Designing an antibody against a bacterial rhodanese-like domain

An arginine projects from a helix of a bacterial rhodanese-like domain protein, with a glutamate one turn farther along. A binder at this site has to accommodate both opposite charges, together with the nonpolar side chains and loops around them. Here the binder is an antibody Fv, and each mutant is compared with the reference, meaning the best design so far. All structures and binding effects come from computer modelling, and none is measured.

The target sequence is: MKTIDLAALRAALASSGAAMLLEALPERYFREGHLPGAVHFPHDNVAARAAAVLPDRRARIVVYCASDTCKNSHQAAEELVRLGYEDVAVFVGGKKEWLAAGLPLETEVR

The starting design, our first reference, is: VH: EVQLVQSGAEVKKPGESLKISCKGSGYTFTSYDIGWVRQMPGKGLEWMGDINLVLDRITYSEKFKVQVTISADKSISTAYLQWSSLKASDTAMYYCARPPEIFGSDESLFFTYWGQGTLVTVSS VL: DIVMTQTPLSLSVTPGQPASISCRSSQSDPSDDLSGYLHWYLQKPGQSPQLLIYKASNRFSGVPDRFSGSGSGTDFTLKISRVEAEDVGVYYCSQDFGVPITFGQGTKVEIK

Modelled complex:
């Protein structure tokens, strides 16, 4: 599974928001705070969720969850790759690493 | 050992205010949520809301959002549930409960530790 | 809100016999799998609730192995292989897939 570190993620997000950023956590955690621009994308039923929010199979996709011990993002990313998405990476450090770096979260639901 | 110790039983009249407490000990208080659960006499369990002490965020059940205030004082490891004006229908047992650590390996809210409960009786 | 429906609501069991409690979710997309968000609690008479099973099938520390959970999607089951006198109380399922967190109505288990 392809991974992306914090510096590379920040660079990707700064490039006019080209990357699709997906949070693979329950709705409660998403509503409490998520990375800026993230879309709620739980790791269950990925095929139906992808059809709704990821129409372009060539889109740059980054998936994250809570921390480096969270498996949800890897599970969601692996299923996206199986479904034919071409550019999928996992931000392994997740929300915990983002917060440890002093970076802000959003609370708006999309 | 993890403990959640709640304030004692309350007998109140309609219209009075009340603040009940839940003191956590035996763990890093600010690394966990505290949830509040209501049980009306002879009835089941209802989640009221929780407070995330890492983010200082409160999530309310819509049913309870205007009825109660959830808060905490991190300096004394204590969470609170508060009414500005009690009703007779607020008569119930109130539990605080703690799920797994925020950012731990369990990404789900299952309450592993529960307080002993605070019985609130509101009657004329 | 996701409604959790338990059946039966009451169960009277001869000691040593098995018991089974069903919990079904009203989740609007039945292909969603709530197994990572489905938990079971026991409230013994006069006590606070206690966790039995988390994430559908994981026994919490100290819970006897006569308790087991199973299921996926929107349908879940708690089984007690041999009911003992200490198992008396009200059993609740709960979900945290959505907001609000919700509990089933409870299943009262009695001996006799």
């Amino acid at each position: 599974m392809k991974t992306i570190d914090l510096a590379a993620l920040r660079a990707a997000l700064a490039s006019s928001g080209a990357a699709m950023l997906l949070e693979a956590l329950p709705e409660r955690y998403f509503r409490e705070g998520h990375l800026p621009g993230a879309v709620h994308f739980p790791h269950d039923n990925v095929a139906a969720r992808a059809a709704a929010v990821l129409p372009d199979r060539r889109a740059r996709i980054v998936v994250y969850c809570a921390s480096d011990t969270c498996k949800n993002s890897h599970q969601a990313a692996e299923e996206l790759v199986r479904l034919g998405y071409e550019d999928v990476a996992v931000f392994v450090g997740g929300k915990k690493e983002w917060l440890a770096a002093g970076l802000p979260l959003e609370t708006e639901v999309r | 050992e993890v403990q959640l110790v709640q304030s004692g039983a309350e007998v109140k009249k309609p219209g009075e205010s009340l603040k009940i407490s839940c003191k956590g000990s035996g763990y890093t208080f600010t690394s966990y949520d505290i949830g509040w659960v209501r049980q009306m006499p002879g009835k089941g369990l209802e989640w009221m809301g929780d407070i995330n002490l890492v983010l200082d965020r409160i999530t309310y059940s819509e049913k309870f959002k205007v009825q109660v205030t959830i808060s905490a004082d991190k300096s004394i490891s204590t969470a609170y549930l508060q009414w500005s004006s009690l009703k007779a229908s607020d008569t119930a047992m109130y539990y605080c409960a703690r799920p797994p650590e925020i950012f731990g390996s369990d990404e789900s809210l299952f309450f592993t530790y529960w307080g002993q409960g605070t019985l609130v009786t509101v009657s004329s | 809100d996701i409604v959790m429906t338990q059946t039966p609501l009451s169960l009277s069991v001869t000691p040593g016999q098995p018991a089974s409690i069903s919990c079904r979710s009203s989740q609007s997309d039945p292909s969603d799998d709530l197994s990572g968000y489905l938990h079971w609690y026991l409230q013994k008479p006069g006590q606070s609730p206690q966790l039995l099973i988390y994430k559908a099938s994981n026994r919490f520390s100290g819970v006897p192995d006569r308790f087991s959970g199973s299921g996926s999607g929107t349908d879940f089951t708690l089984k007690i292989s041999r009911v003992e006198a200490e198992d008396v109380g009200v059993y609740y399922c709960s979900q945290d897939f959505g907001v609000p967190i919700t509990f089933g109505q409870g299943t009262k288990v009695e001996i006799k």

Binder residues carry the label VH or VL, and residues without one belong to the target. Numbering runs sequentially along each chain and follows no antibody scheme.

Is VH T59->R, which replaces a CDR-H2 threonine that only grazes target E32, a weaker or stronger partner for the target? Much weaker, the prediction says, so the reference stands. The mutant cannot be placed reliably on the target. Although arginine could pair with E32, target R28 is also near, so crowding and charge repulsion are plausible causes.

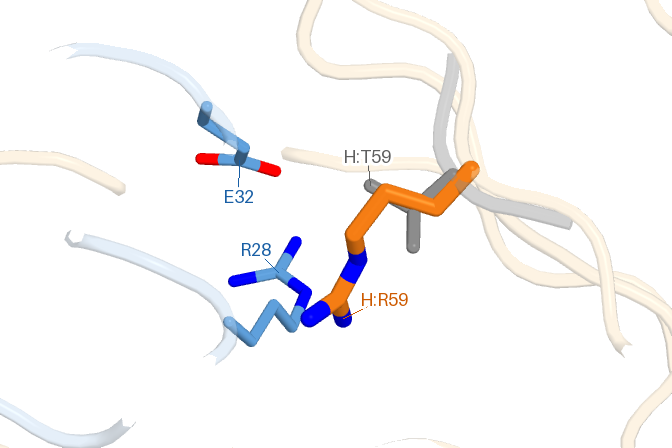
VH T59->R is overlaid on the reference pose near target R28 and E32, with the old side chain gray, the new one orange and the target residues blue. Each close-up shows one of several predicted models, with close polar atoms joined by dashes; the description keeps to bonds found in a majority of the models.

Consider VL V99->S, at a CDR-L3 valine that rests against target E27, R28 and R31. Does it raise, lower or preserve predicted binding? It lowers it, and the valine stays. No dependable structure emerges, but serine is smaller and more polar, and probably covers the carbon stems of those charged side chains less well.

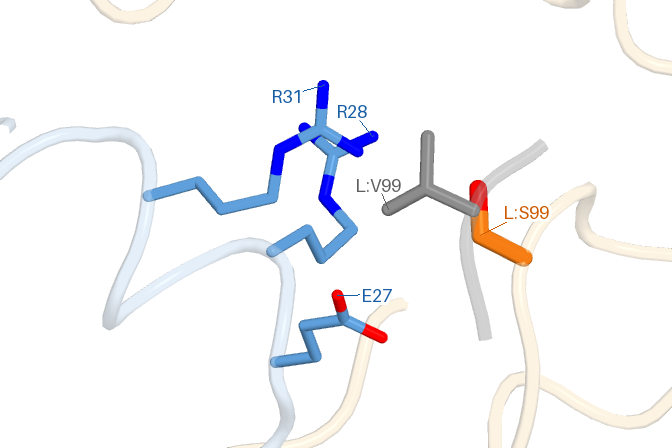
VL V99->S is shown with target E27, R28 and R31.

In CDR-L1, VL D29 forms a hydrogen bond with target N45. Can you tell whether VL D29->T improves affinity? No, predicted affinity drops, and the aspartate is kept. The mutant's binding geometry is uncertain. Threonine can form hydrogen bonds too, but its neutral hydroxyl may lack the reach or charge that suits this loop.

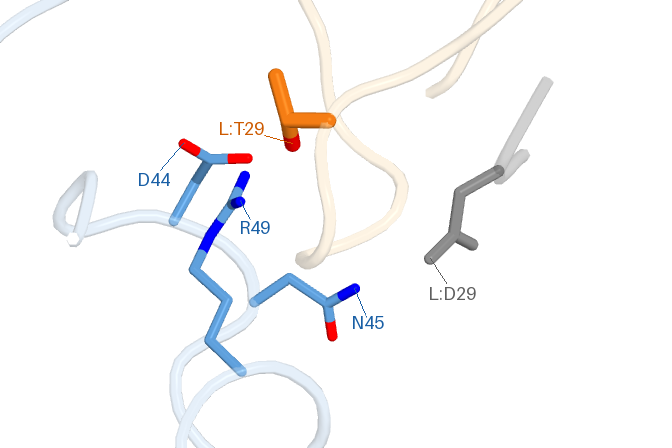
VL D29->T is overlaid on the reference pose beside target D44, N45 and R49.

VH F103, in CDR-H3, nestles among target A66, K95, K96 and L99 and makes a backbone hydrogen bond to S67, while VL Y37, in CDR-L1, lies against P26. Does VH F103->D/VL Y37->W retain, exceed or fall short of the reference's binding? It falls far short in the model and is set aside, with no trustworthy bound arrangement. A small charged group is probably a poor replacement for a ring lying on nonpolar atoms, though the bulkier tryptophan may share the blame.

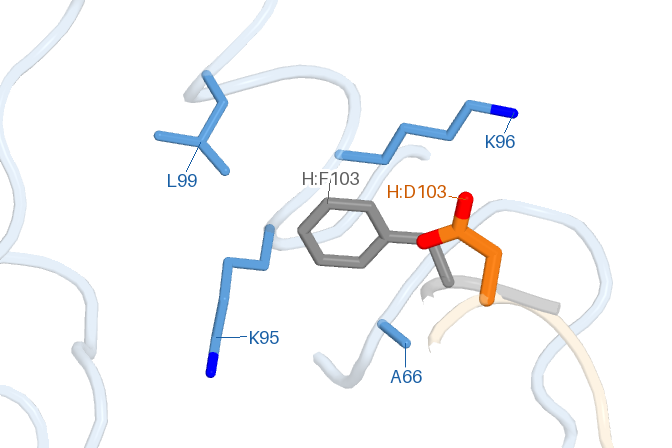
VH F103->D is overlaid on the reference pose among target A66, K95, K96 and L99.

VH L55, in CDR-H2, fits against target E32, L99 and L105. Does VH L55->V/VL Y37->H, which also changes the ring beside P26, affect binding? It seems to: predicted binding weakens sharply, and neither substitution is kept. The model settles on no clear complex. Valine may be too short to reach the two target leucines, but its effect cannot be separated from that of the histidine.

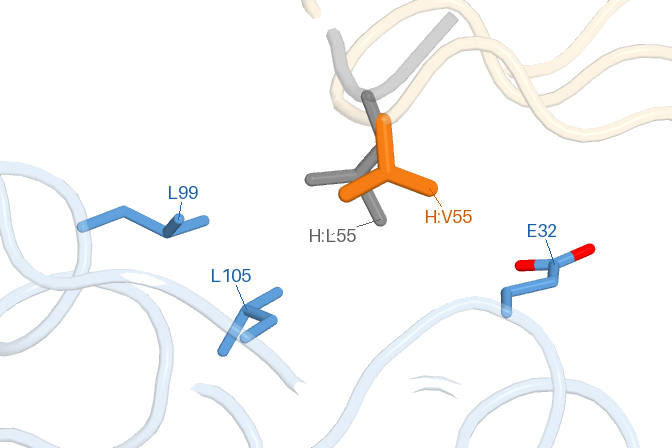
VH L55->V is shown with target E32, L99 and L105.

Is VH F103->I/VL Y37->W a weaker or stronger partner, given that it again replaces the ring beside target K95 and K96 and the ring on P26? Far weaker, by the computation, and the reference is unchanged. The new contacts are uncertain. Isoleucine is nonpolar but may fit poorly where a flat ring lies. Then again, both mutants at VH 103 carry the same tryptophan, which could account for both losses.

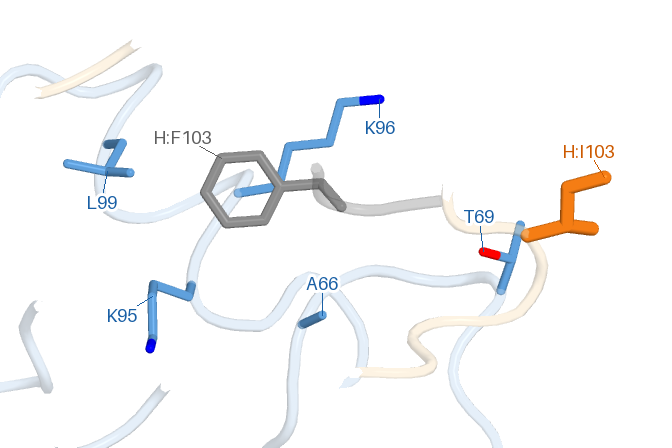
VH F103->I is overlaid on the reference pose among target A66, T69, K95, K96 and L99.

Consider VL G98->D, at a CDR-L3 glycine in faint contact with target E27. Does it raise, lower or preserve modelled binding? It lowers it greatly, so the glycine remains. Without a reliable structure we can only infer that aspartate brings a negative charge too near E27, or that the loop needs glycine's small size and flexibility.

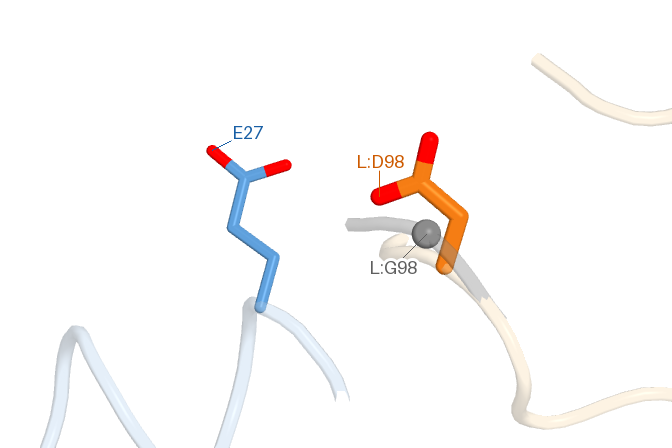
VL G98->D is shown with target E27.

VH D33, in CDR-H1, forms a salt bridge with target R28 and also sits near the like-charged E32. Would you say that VH D33->Y improves affinity? Yes, predicted affinity improves greatly, and this mutant becomes the reference. The tyrosine leans on E32 and hydrogen-bonds to it, while VH T59 gains a hydrogen bond to R28. Elsewhere, VH E107 loses contact with target C70, and VL S31 and VL D32 lose their hydrogen bonds to N45. Turning a repulsion into a close polar contact probably outweighs these losses, especially as VH D50 still offers R28 a salt bridge.

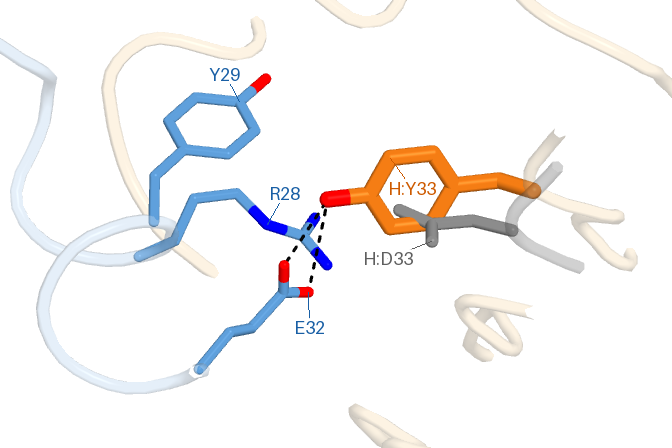
VH D33->Y is shown with target R28, Y29 and E32.

In this reference, VH S105 of CDR-H3 makes a backbone hydrogen bond to target T69, and VL D32 of CDR-L1 has no lasting contact. Does VH S105->P/VL D32->I retain, exceed or fall short of its binding? The prediction is that it exceeds it, and both substitutions enter the reference. The proline just brushes T69, the isoleucine just brushes target D44, and VH E107 regains C70. Such light contacts explain little. Proline may stiffen the loop and isoleucine may help by removing an acid near D44, but neither is tested alone.

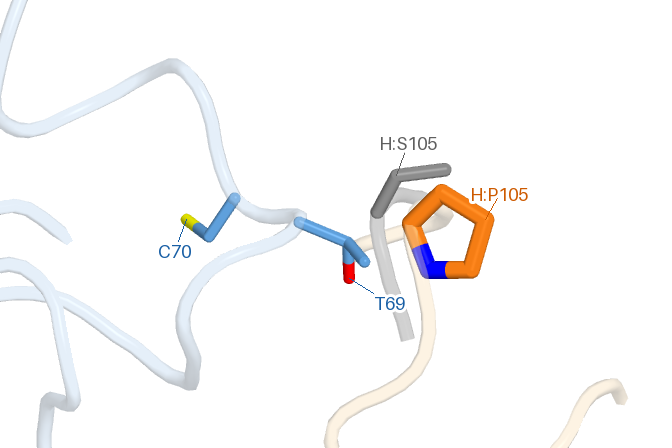
VH S105->P is shown with target T69 and C70.

Neither VH P99 in CDR-H3 nor VL F97 in CDR-L3 touches the target consistently. Does VH P99->G/VL F97->Y affect binding? It seems to: computed binding improves, and the pair is carried forward. The tyrosine hydrogen-bonds to target D44, the glycine still makes no stable contact, and VH E107 now reaches N72. The gain could come from the added hydroxyl, from a CDR-H3 that is freer to settle, or from both.

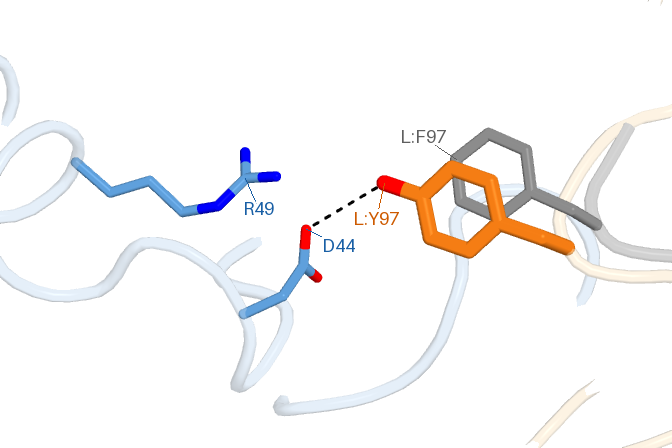
VL F97->Y is shown with target D44 and R49.

VH Y33 now lies against target Y29 as well as its hydrogen-bond partner E32, and VH E107 of CDR-H3 stretches along L25, C70 and N72. Is VH Y33->G/VH E107->D a weaker or stronger partner? Much weaker, the model suggests, so the reference holds. Glycine has no lasting contact, and the shorter aspartate keeps only N72, to which it adds a hydrogen bond. Losing the ring is a likely cause, given its earlier effect alone, although the shortened acid may contribute.

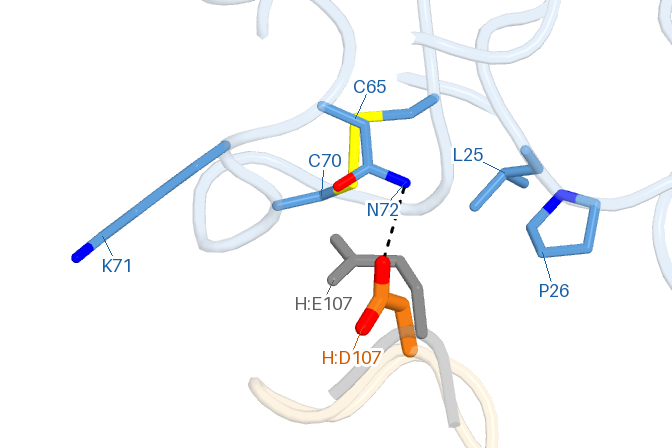
VH E107->D is shown with target residues including L25, C70 and N72.

Consider VH E107->L/VH L109->F, which replaces that same glutamate and a CDR-H3 leucine resting on target R28. Does it raise, lower or preserve expected binding? It roughly preserves it, and the reference is retained. The new leucine touches target L25 and makes a backbone hydrogen bond to Y29, the phenylalanine keeps the R28 contact, and VL Y37 loses P26. In this pairing, at least, the charge at VH 107 appears dispensable and VH 109 accepts a larger nonpolar group.

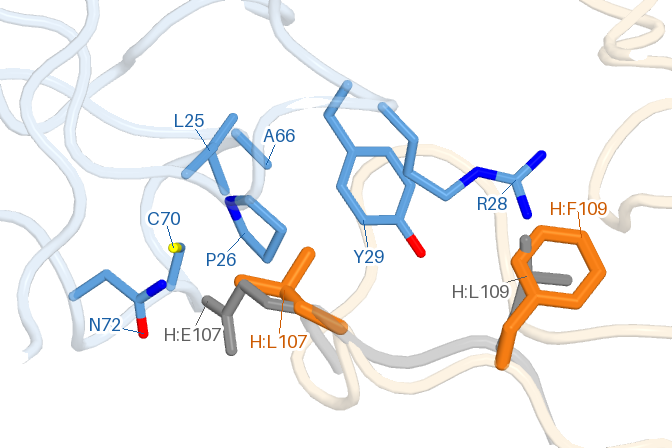
VH E107->L/VH L109->F is shown with target residues including L25, P26, R28 and Y29.

VH G104, in CDR-H3, skims target A66, S67 and T69, and VH L109 covers R28. Can you judge whether VH G104->K/VH L109->D improves affinity? No, predicted affinity drops steeply, and the mutant is dropped. The antibody shifts on the target: the lysine meets T69, but the aspartate finds no steady partner, not even R28. VH P105 gains target Y29 and VH D50 moves away from E32, while VH T59 loses its packing against R28 and VH F103 loses K95. Added bulk at the glycine, lost nonpolar cover for the arginine, or both may drive the shift.

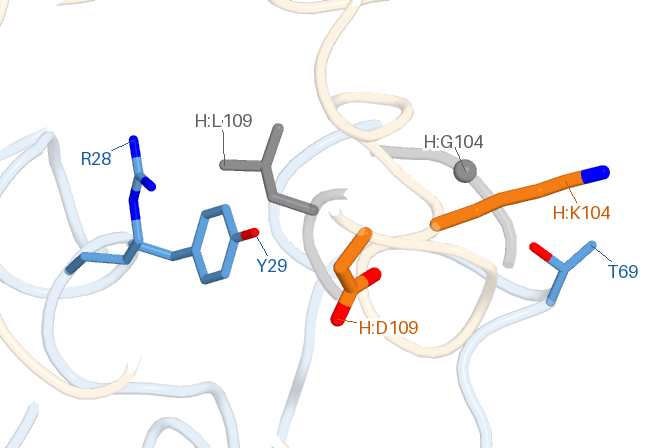
VH G104->K/VH L109->D is shown with target R28, Y29 and T69.

Does VL Y37->E/VL Y97->N, which replaces one tyrosine lying on target P26 and another hydrogen-bonded to D44, retain, exceed or fall short of the reference's binding? It retains about the same predicted binding and is not adopted. Neither new side chain holds a contact, but VH E107 picks up P26 and VH S108 gains a backbone hydrogen bond to target Y29. Either the two tyrosines contribute little or CDR-H3 compensates for their absence.

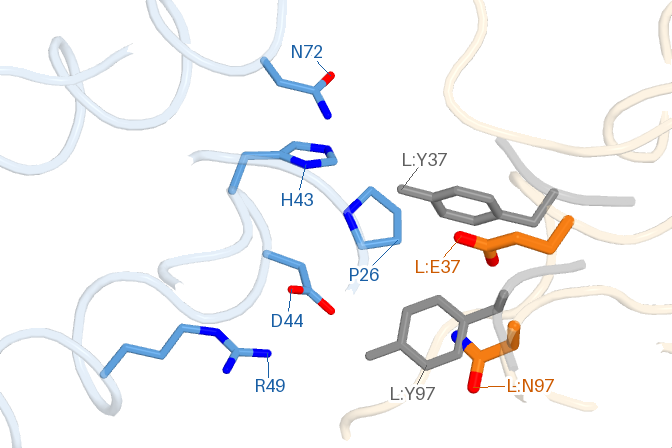
VL Y37->E/VL Y97->N is shown with target P26, H43, D44, R49 and N72.

VH L55 sits against target E32, L99 and L105, while VH S108 of CDR-H3 only grazes Y29. Does VH L55->D/VH S108->T affect binding? It seems to: modelled binding weakens greatly, and the reference stays. The threonine makes a backbone hydrogen bond to Y29, but the aspartate scarcely reaches the two target leucines. A short acid probably suits neither that nonpolar patch nor the neighbouring E32. Both mutants that shorten VH L55 fare badly, though each carries a second substitution.

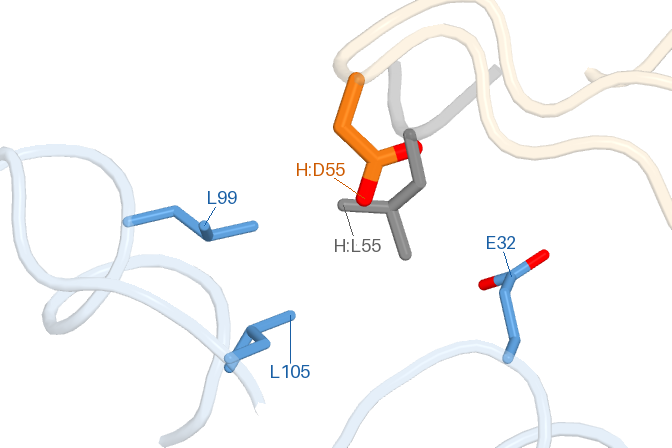
VH L55->D is shown with target E32, L99 and L105.

The best design of the series is VH D33->Y/VH P99->G/VH S105->P/VL D32->I/VL F97->Y, which is predicted to bind far better than the start and has a confidently modelled interface.

Its sequence is: VH: EVQLVQSGAEVKKPGESLKISCKGSGYTFTSYYIGWVRQMPGKGLEWMGDINLVLDRITYSEKFKVQVTISADKSISTAYLQWSSLKASDTAMYYCARGPEIFGPDESLFFTYWGQGTLVTVSS VL: DIVMTQTPLSLSVTPGQPASISCRSSQSDPSIDLSGYLHWYLQKPGQSPQLLIYKASNRFSGVPDRFSGSGSGTDFTLKISRVEAEDVGVYYCSQDYGVPITFGQGTKVEIK

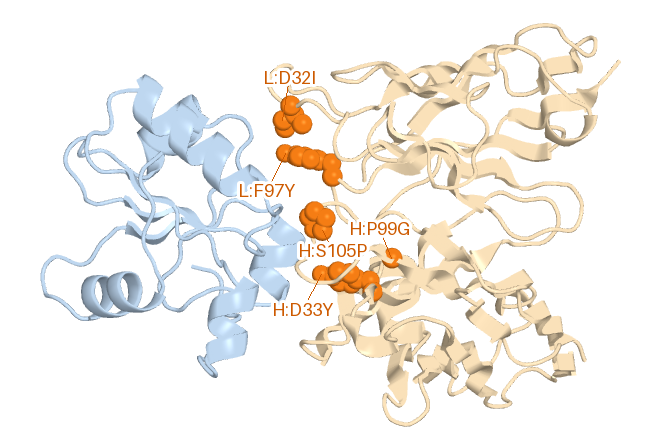
The whole final complex is shown with the target pale blue, the binder pale orange and the side chains that differ from the start as orange spheres.

What, then, does this target want from a binder? The predictions favor giving R28 and E32 each its own partners. Target R28 takes a salt bridge from VH D50, a hydrogen bond from the small VH T59, and nonpolar cover from VH L109 and VL V99. Target E32 takes neutral hydrogen-bond donors, VH N52 and especially VH Y33, the one gain traced to a single substitution. Around target L99, the predictions favor leucine at VH 55 and phenylalanine at VH 103, although that evidence comes from paired substitutions. They also favor proline at VH 105 with isoleucine at VL 32, and glycine at VH 99 with tyrosine at VL 97. VH 107, VL 37 and VL 97 can vary in some combinations.

The predictions argue against an acid at VH 33 or VL 98, each near a target glutamate, and against arginine at VH 59, serine at VL 99 and, in the starting design, threonine at VL 29. Less directly, they warn against stripping the ring from VH 33, adding bulk at VH G104, or putting aspartate in place of the nonpolar side chains at VH 55, VH 103 and VH 109.